An antibody Fv against a bacterial DUF86 domain-containing protein

The starting design was an antibody Fv that sat across two helical stretches and a short loop of its target, a bacterial DUF86 domain-containing protein. All structures and outcomes here are computed predictions, plausible but untested by experiment.

Target: MKHNKVYLSNILDAIDRILDYTEGISQKEFKENNMIQDAVVRNFEIIGEATKNISSDLRDENKHIPWKNMAGMRDKLIHNYMGVDLDAVWNTIHDILPSLRKDISDLLNKN

Starting design: VH: EVTLKESGPALVKPTQTLTLTCTFSGFSLSTSAMSVGWIRQPPGKALEWLANIYRYRPNSYNPSLKNRLTISKDTSKNQVVLTMTNMDPVDTATYYCARVYARRSDVWGQGTMVTVSS VL: DIQMTQSPSSLSASVGDRVTITCLASEDVEYFLAWYQQKPGKAPKLLIYAADKLESGVPSRFSGSGSGTDYTLTISSLQPEDFATYYCQQQVATSVTFGGGTKVEIK

Modelled complex:
């Protein structure tokens, strides 16, 4: 539980950085800015790695959170020889992260 | 619970500068992906966006008003300040502050009516 | 700047009616489209964000749809508390633009 809170906090911080970096830009601007793209990808890697360290007990108690998708987030968004799937990254930022942040924040505040 | 409240003068004379303060609670501009924006509504008319202030991005302003607007923050007091220069009777409106999260205003203050007249 | 055109500007309806309000953008807003409800003397209230996502605590009779430049708010069965003015809003980039509003009145 104590270690879970550290990893949940890391996930929350990474989500907030992604949302901050992409606030106020269009999809076109995102696709043209390699620095923002790299910063976003780095934080998805942090989310994935921190998720892998969340205990199975906590994940089993909170099945509404897409733990498997979060843990595999890097692999889904980055192809070794095809590069970053920028449309998938963009869609994840705007379709998934805002509600995921709420779920992680609620979980962190439960104790 | 997230709350925002606007404060400032109810009456301003033409050519004067309006200063409005948004005092908020339940979130922080220094430690979250939350932002604050200002919107106004003239009596009987549509909503008009004025400005947004962000944690890491440059502030944004309504292009038609940007030369008259300045938005700033005092994170230690949970306050955002909007300054609007050279006020005119057409600027008479209810002024709202709102929390901006992921491209929408999800929590609004009650609004403050500002009348511009001689 | 992106212009938002709402239609109709007003409509009259009865309790139980299906109401549809449209919002047309001058350029692609990439699903960054929100809908707000405003009652007289009150601040606006967020209903729908990201074109089709329901804000927490908003009744399921409200729904949003659309893509590109064309977006729709639907109220499947109008209730007495739904008589209000509705606004769309885009924020695809740094600028925010509201539609002109749609007043829904009791018939």
């Amino acid at each position: 539980m104590k270690h879970n809170k550290v990893y949940l906090s890391n996930i929350l911080d990474a989500i907030d950085r992604i949302l901050d970096y992409t606030e106020g830009i269009s999809q076109k601007e995102f696709k043209e800015n390699n620095m923002i793209q790299d910063a976003v990808v780095r934080n998805f890697e942090i989310i994935g790695e921190a998720t892998k360290n969340i205990s199975s007990d906590l994940r089993d108690e909170n099945k509404h959170i897409p733990w498997k998708n979060m843990a595999g987030m890097r692999d889904k968004l980055i192809h070794n020889y095809m590069g970053v799937d920028l449309d998938a990254v963009w869609n994840t930022i705007h379709d998934i992260l805002p509600s995921l942040r709420k779920d992680i924040s609620d979980l962190l505040n439960k104790n | 619970e997230v709350t925002l409240k606007e404060s400032g003068p109810a009456l301003v004379k033409p050519t004067q500068t309006l200063t409005l303060t948004c005092t908020f609670s339940g979130f922080s501009l220094s430690t979250s992906a939350m932002s604050v924006g200002w919107i106004r509504q003239p009596p009987g008319k549509a909503l008009e966006w004025l400005a947004n202030i962000y944690r890491y991005r440059p502030n944004s302003y309504n292009p038609s008003l940007k030369n008259r607007l300045t938005i700033s923050k005092d994170t230690s007091k949970n306050q955002v300040v909007l300054t609007m220069t050279n006020m005119d009777p057409v600027d008479t409106a209810t002024y709202y502050c709102a929390r901006v999260y992921a491209r929408r205003s999800d929590v609004w203050g009650q609004g403050t009516m500002v009348t511009v007249s001689s | 700047d992106i212009q938002m055109t709402q239609s109709p500007s007003s409509l009259s309806a009865s309790v139980g009616d299906r109401v549809t309000i449209t919002c047309l953008a001058s350029e692609d807003v990439e699903y960054f489209l929100a809908w707000y409800q405003q009652k007289p003397g009150k601040a606006p209230k967020l209903l729908i964000y990201a074109a089709d996502k329901l804000e927490s605590g908003v009744p399921s009779r409200f729904s949003g749809s659309g893509s590109g430049t064309d977006y729709t708010l639907t109220i499947s069965s109008l209730q007495p508390e739904d008589f209000a003015t509705y606004y769309c809003q885009q924020q695809v980039a740094t600028s925010v633009t509201f539609g002109g509003g749609t007043k829904v009145e009791i018939k």

Binder residues carry H: for the heavy chain or L: for the light chain, and target residues have no prefix. Numbering is sequential along each chain.

In the heavy chain, H:Ala33 lay against Asp16 and Leu19. H:Arg55 and H:Tyr56 met Asp20, while H:Tyr54 and H:Arg57 met Glu23. H:Tyr101 and H:Ala102 covered Pro98, and H:Arg103 hydrogen-bonded to the backbone of Thr22 and Ile25. In the light chain, L:Glu30 and L:Thr94 bonded to the backbone of Gln27 and Gly24, respectively. L:Phe32 rested on Trp90 and His94, and L:Lys53 on Asp95.

1. With asparagine in place of H:Arg55 and leucine in place of H:Arg103, the binder was predicted to hold the target far more loosely than the starting design did. The arginine in CDR-H2 had formed a salt bridge with Asp20, and the one in CDR-H3 had donated hydrogen bonds to the target backbone. Asparagine has no charge and a leucine side chain has no donor, so either loss could have mattered. The mutant could not be placed reliably and was dropped.

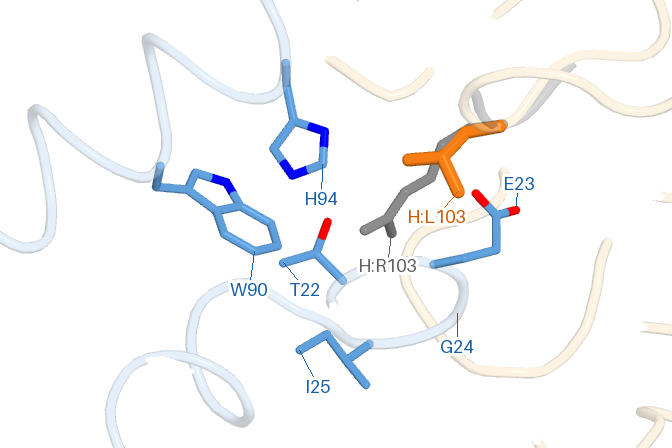
Leucine in place of H:Arg103, overlaid on the earlier pose near Thr22 and Ile25, with the old side chain gray, the new one orange and target residues blue. These views use one predicted model apiece and draw its polar contacts as dashes; a bond that most other predictions lack is treated as absent in the text.

2. Carrying histidine in place of L:Gln91, the binder was essentially unchanged in predicted binding. Both side chains at this CDR-L3 position only grazed Glu23, which suggested that neither contributed much to the interface. The glutamine was kept.

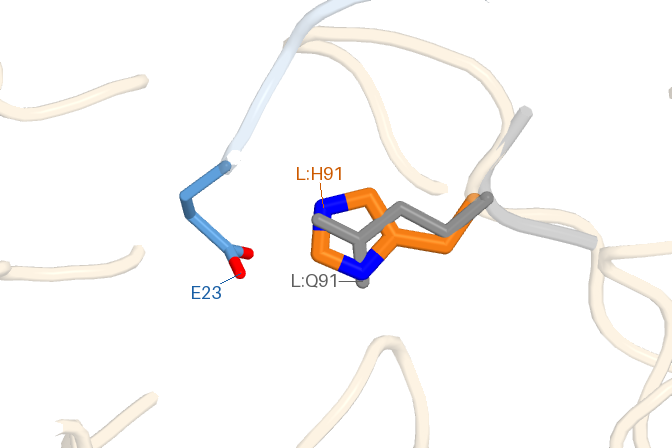
Histidine in place of L:Gln91, beside Glu23.

3. Relative to the starting design, arginine in place of L:Ala93 made the Fv a better binder in the model. The CDR-L3 alanine had only brushed Gly24, Ile25, Ser26 and Glu29, whereas arginine reached far enough to lie against Glu29, where its positive charge probably suited the acid. Elsewhere, L:Val92 settled on Ser26 and the backbone of H:Ala33 gained a hydrogen bond to Asp16. This mutant became the best design so far.

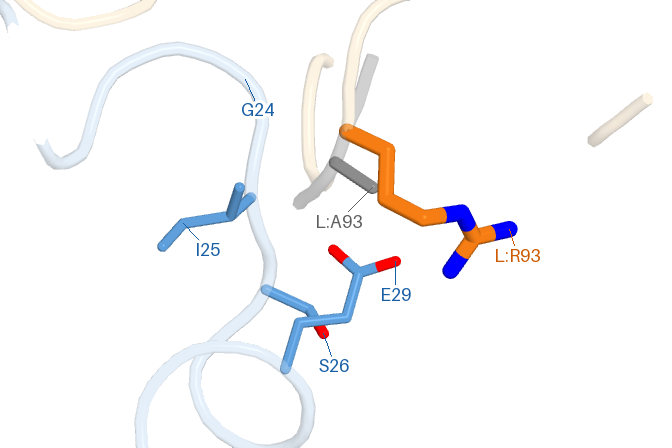
Arginine in place of L:Ala93, with Gly24, Ile25, Ser26 and Glu29.

4. Aspartate in place of H:Met34 and serine in place of L:Arg93 yielded a binder expected to grip much less firmly than the best design so far. The CDR-H1 methionine had rested on the target's Arg101, and the light-chain arginine on Glu29. Both replacements were shorter and may have fallen out of reach, although no dependable pose emerged to show this. Neither was kept.

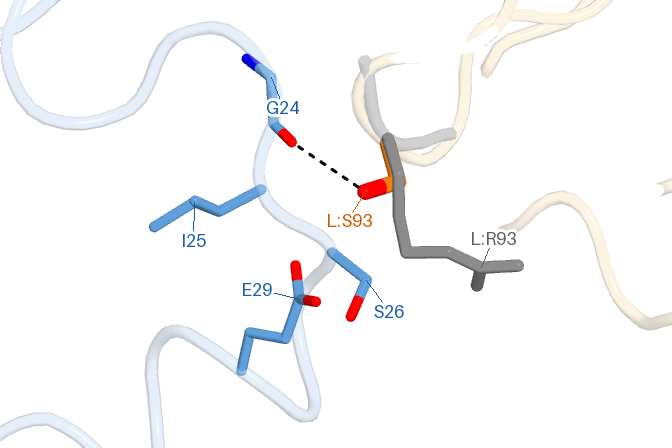
Serine in place of L:Arg93, with Gly24, Ile25, Ser26 and Glu29.

5. Predicted affinity with asparagine in place of H:Tyr54 was greatly reduced from that of the best design so far. The CDR-H2 tyrosine had leaned on Glu23, and the mutant had no convincing position on the target. Removing the ring may have unsettled this loop while its neighbours stayed the same. The mutant was set aside.

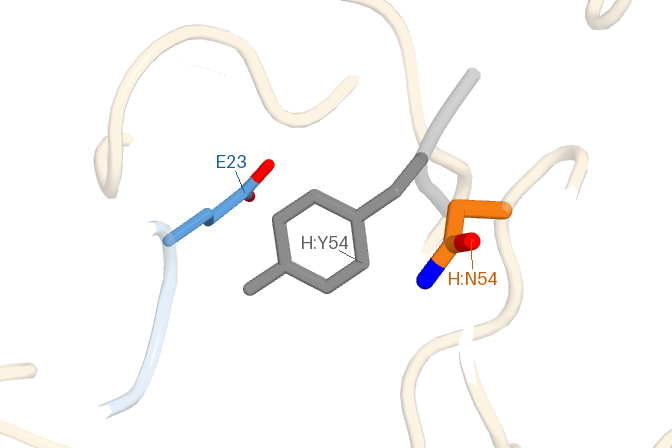
Asparagine in place of H:Tyr54, beside Glu23.

6. The binder was altered by asparagine in place of H:Tyr54 together with isoleucine in place of H:Tyr56, and its modelled grip tightened. H:Asn54 scarcely reached Glu23, H:Ile56 took over the packing on Asp20, and H:Met34 lost touch with Arg101. These contacts did not explain the gain. Comparison with mutant 5 showed that isoleucine more than rescued the asparagine design, perhaps because the smaller pair let CDR-H2 sit differently. Isoleucine was not tried alone, and both mutations went forward in the best design so far.

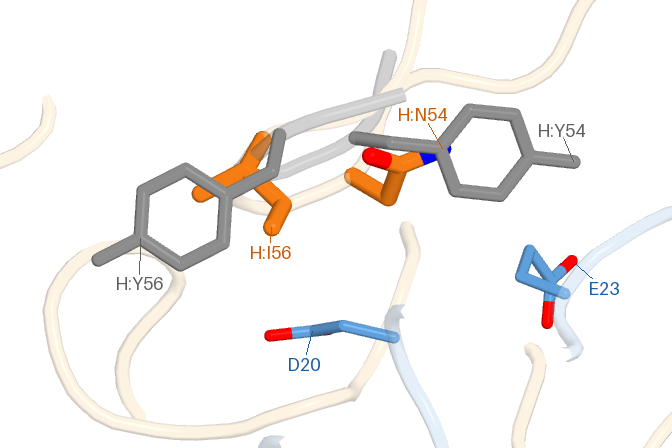
Isoleucine in place of H:Tyr56 and asparagine in place of H:Tyr54, with Asp20 and Glu23.

7. With glutamate in place of H:Arg57 and isoleucine in place of H:Tyr101, the binder was computed to hold on far more loosely than the best design so far. The CDR-H2 arginine had lain along Glu23 and bonded to its backbone. The CDR-H3 tyrosine had covered Pro98 and Arg101 and bonded to the Pro98 backbone. Repulsion between glutamates and loss of the tyrosine's ring and hydroxyl were both plausible causes, but the pose was uncertain. The pair was discarded.

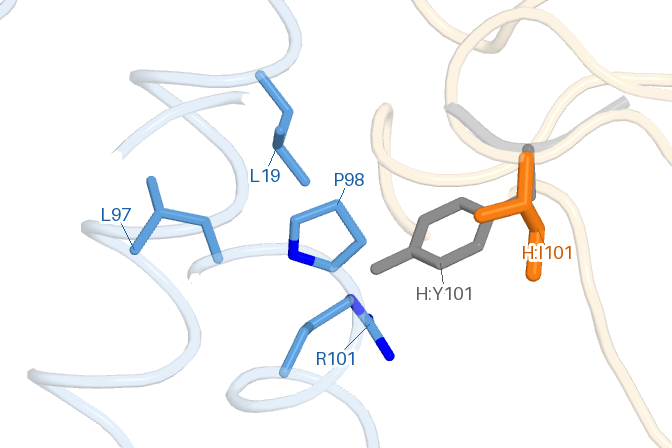
Isoleucine in place of H:Tyr101, overlaid on the earlier pose near Leu19, Pro98 and Arg101.

8. Carrying glutamate in place of H:Ala33, the binder was severely impaired in predicted binding against the best design so far. This CDR-H1 alanine had fitted against Asp16 and Leu19, its backbone bonded to Asp16. Glutamate probably crowded that spot and brought negative charge to an already acidic helix face. No reliable complex was obtained, and alanine stayed.

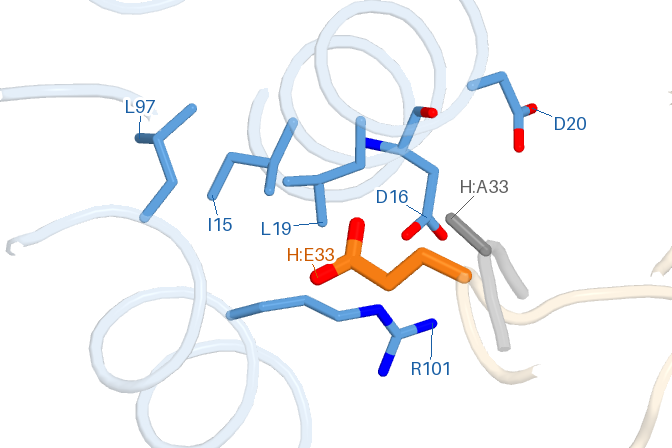
Glutamate in place of H:Ala33, overlaid on the earlier pose near Asp16, Leu19 and Asp20.

9. Relative to the best design so far, tyrosine in place of H:Arg55 and leucine in place of H:Tyr101 made a much poorer predicted binder. Tyrosine could not supply the salt bridge to Asp20. Leucine remained hydrophobic but lacked the flat ring and hydroxyl of the residue that had engaged Pro98 and Arg101. The binding mode was unresolved, the two effects could not be separated, and neither mutation was retained.

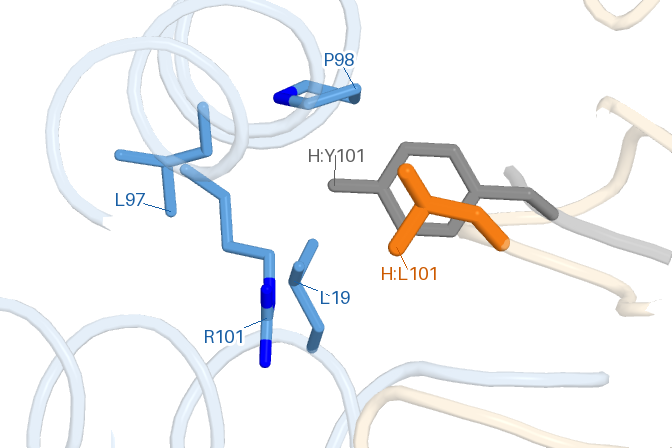
Leucine in place of H:Tyr101, with Leu19, Leu97, Pro98 and Arg101.

10. Lysine in place of L:Tyr31 yielded a binder predicted to grip more firmly than the best design so far. Neither residue at this CDR-L1 position made lasting contact with the target, but the adjacent L:Glu30 gained a hydrogen bond to the Lys28 backbone. The benefit therefore seemed indirect, perhaps through the shape of the loop or through longer-range attraction to an acidic surface. Lysine was carried forward.

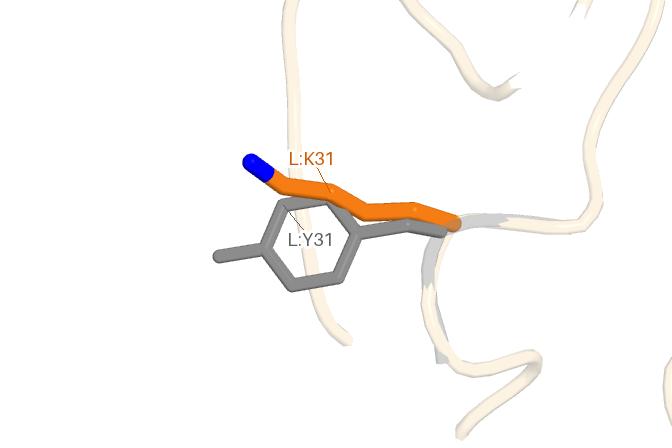
Lysine in place of L:Tyr31, with no target residue near enough to be drawn.

11. Computed affinity with glutamate in place of H:Arg103 and glycine in place of L:Thr94 fell far below that of the best design so far. The arginine's bonds to the Thr22 and Ile25 backbone gave way to a bond to the Gly24 backbone. In CDR-L3, glycine preserved the main-chain hydrogen bond with Gly24 but lost threonine's packing there. L:Arg93 picked up Ser26, while L:Glu30 let go of Lys28. The target loop appeared less well held overall, and the mutant was dropped.

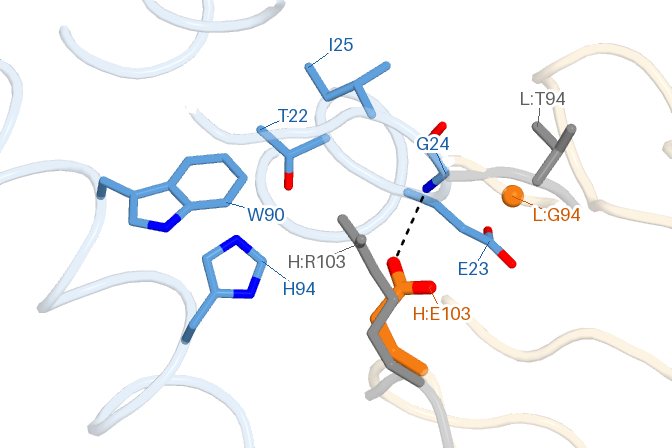
Glutamate in place of H:Arg103 and glycine in place of L:Thr94, with Thr22, Glu23, Gly24 and Ile25.

12. The best design so far was altered by asparagine in place of H:Tyr101, and its predicted grip loosened sharply. Tyrosine had spanned Leu19, Pro98 and Arg101 and bonded to the Pro98 backbone, whereas asparagine found no stable partner. H:Ala102 also left Pro98, and H:Ala33 lost its bond to Asp16. This suggested that the large aromatic side chain seated the heavy chain against both helices. Tyrosine was retained.

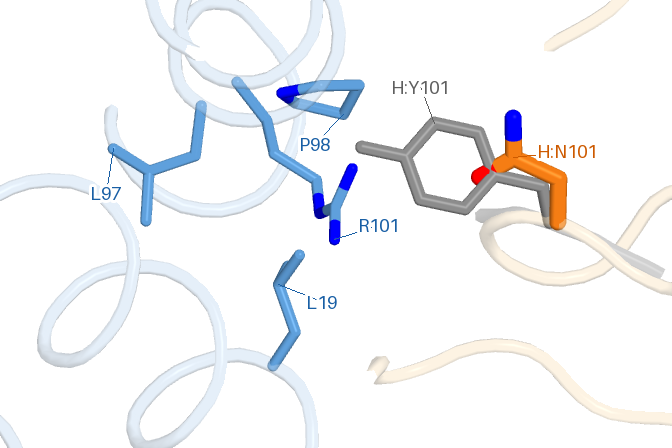
Asparagine in place of H:Tyr101, with Leu19, Leu97, Pro98 and Arg101.

13. With tyrosine in place of L:Lys53 and asparagine in place of L:Arg93, the binder was expected to hold on more loosely than the best design so far. In CDR-L2, lysine by now only skimmed Asp95, as did tyrosine. L:Asn93 gave up Glu29 for a faint touch on Gly24, and the bond from L:Glu30 to Lys28 disappeared. The contacts pointed toward the lost arginine, though neither mutation was tested alone. Both were discarded.

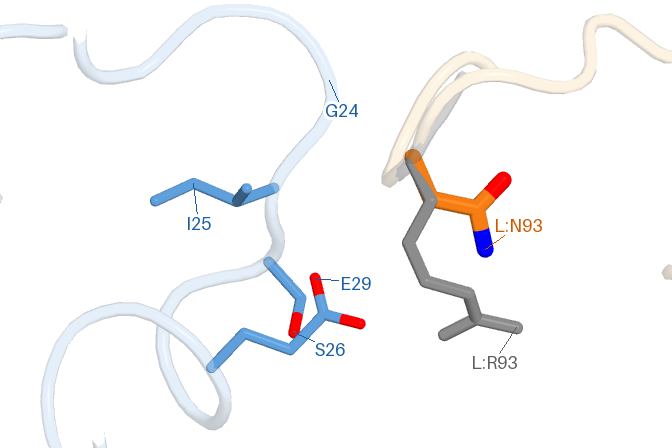
Asparagine in place of L:Arg93, with Gly24, Ile25, Ser26 and Glu29.

14. Carrying threonine in place of H:Arg103 and leucine in place of L:Glu30, the binder was heavily impaired in modelled binding. The CDR-L1 glutamate had lain on Ser26 and Gln27 and bonded to the backbone of Gln27 and Lys28. A leucine side chain cannot make such bonds, and threonine was probably too short to reach Thr22 and Ile25. The mutant found no settled pose, and the best design so far stood.

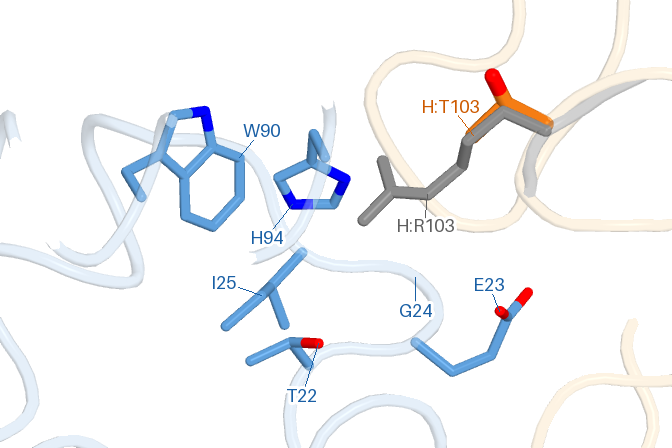
Threonine in place of H:Arg103, overlaid on the earlier pose near Thr22, Ile25 and Trp90.

15. Relative to the best design so far, aspartate in place of both H:Asn54 and L:Glu30 made a far poorer binder by prediction. The first mutation put an acid near Glu23. The second kept the charge but shortened the reach toward the Gln27 and Lys28 backbone. Either repulsion or lost reach could have been responsible, and there was no trustworthy structure to consult. Neither went forward.

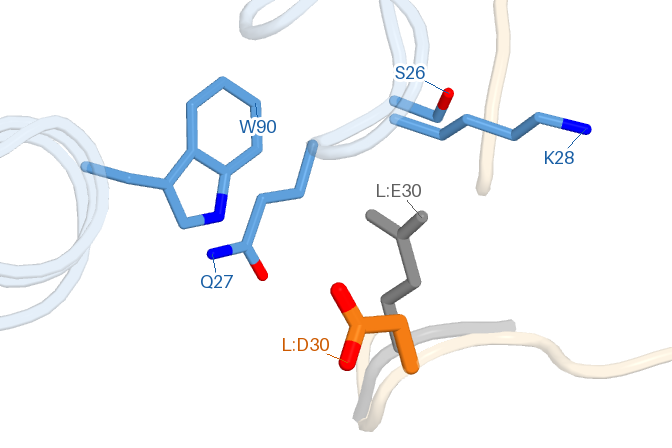
Aspartate in place of L:Glu30, overlaid on the earlier pose near Ser26, Gln27 and Lys28.

16. Threonine in place of L:Glu30 yielded a binder computed to grip less firmly than the best design so far. The contacts of this position with Ser26, Gln27 and Lys28 lapsed, and L:Arg93 came away from Glu29. Gln27 and Lys28 begin a helix, where exposed backbone NH groups tend to welcome a carboxylate. Threonine presumably lacked the length and charge to cap them, so glutamate stayed.

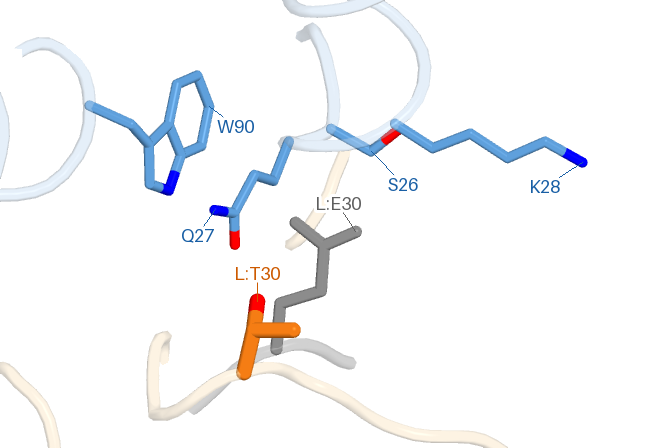
Threonine in place of L:Glu30, with Ser26, Gln27, Lys28 and Trp90.

17. Expected affinity with tyrosine in place of both L:Glu30 and L:Arg93 was much lower than for the best design so far. Bulky neutral rings replaced the acid that had met the Gln27 and Lys28 backbone and the base that had met Glu29. Crowding or lost electrostatic pairing may have been at work, but the mutant's placement was too doubtful to tell. It was set aside.

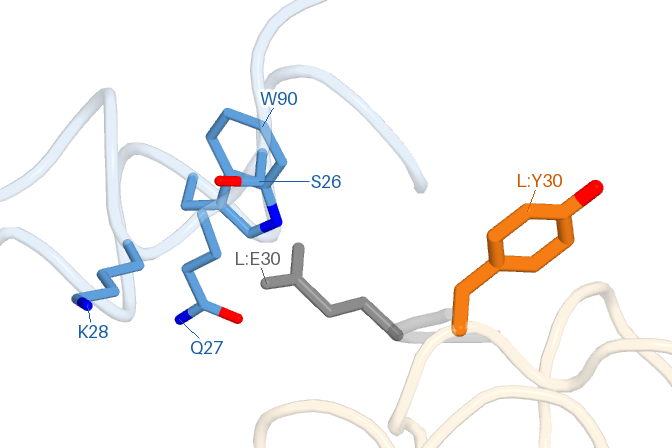
Tyrosine in place of L:Glu30, with Ser26, Gln27, Lys28 and Trp90.

18. The binder was altered by tyrosine in place of both H:Arg103 and L:Phe32, and its predicted grip became far looser than that of the best design so far. A rigid ring was unlikely to reproduce arginine's bonds to Thr22 and Ile25. In CDR-L1, an added hydroxyl might also have disturbed the fit against Trp90 and His94. No credible pose resulted, and neither mutation was kept.

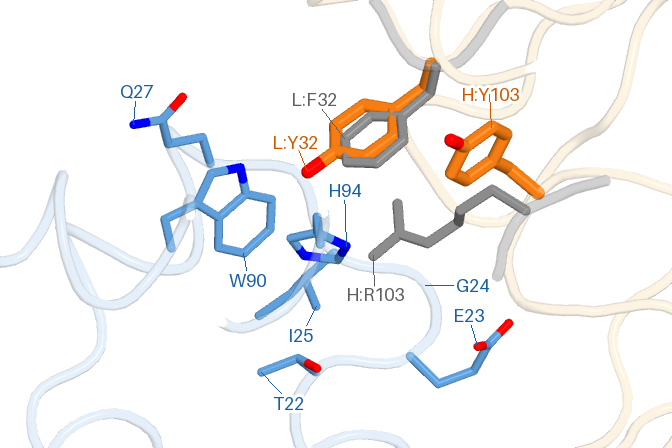
Tyrosine in place of both H:Arg103 and L:Phe32, overlaid on the earlier pose near Thr22, Ile25, Trp90 and His94.

The best design overall was mutant 10, which carried H:Asn54, H:Ile56, L:Lys31 and L:Arg93. It was predicted to bind far better than the starting design, and its interface was modelled with confidence.

Final design: VH: EVTLKESGPALVKPTQTLTLTCTFSGFSLSTSAMSVGWIRQPPGKALEWLANINRIRPNSYNPSLKNRLTISKDTSKNQVVLTMTNMDPVDTATYYCARVYARRSDVWGQGTMVTVSS VL: DIQMTQSPSSLSASVGDRVTITCLASEDVEKFLAWYQQKPGKAPKLLIYAADKLESGVPSRFSGSGSGTDYTLTISSLQPEDFATYYCQQQVRTSVTFGGGTKVEIK

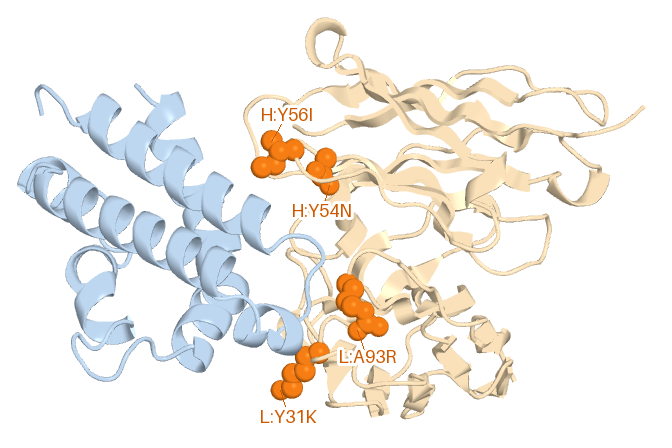
The whole final complex, with the target pale blue, the binder pale orange and the side chains that differ from the start as orange spheres.

For this target, the predictions favored a binder that answered the acidic surface with positive charge and hydrogen-bonded to the backbone from Thr22 to Lys28. Single mutations gave the clearest preferences: a small residue at H:33 against Asp16 and Leu19, tyrosine at H:101 across Leu19, Pro98 and Arg101, glutamate at L:30 for the start of the helix at Gln27, and arginine at L:93 beside Glu29. Lysine at L:31 helped without steady contact, and asparagine at H:54 was favored only alongside isoleucine at H:56.

Paired mutations gave less direct support for arginines at H:55, H:57 and H:103, facing Asp20, Glu23 and the Thr22 and Ile25 backbone, respectively. The same held for phenylalanine at L:32 on Trp90 and His94, and for threonine at L:94 on Gly24. The predictions argued against adding acids near Asp16, Asp20 or Glu23, crowding H:33, and shortening the side chains that reached the target backbone.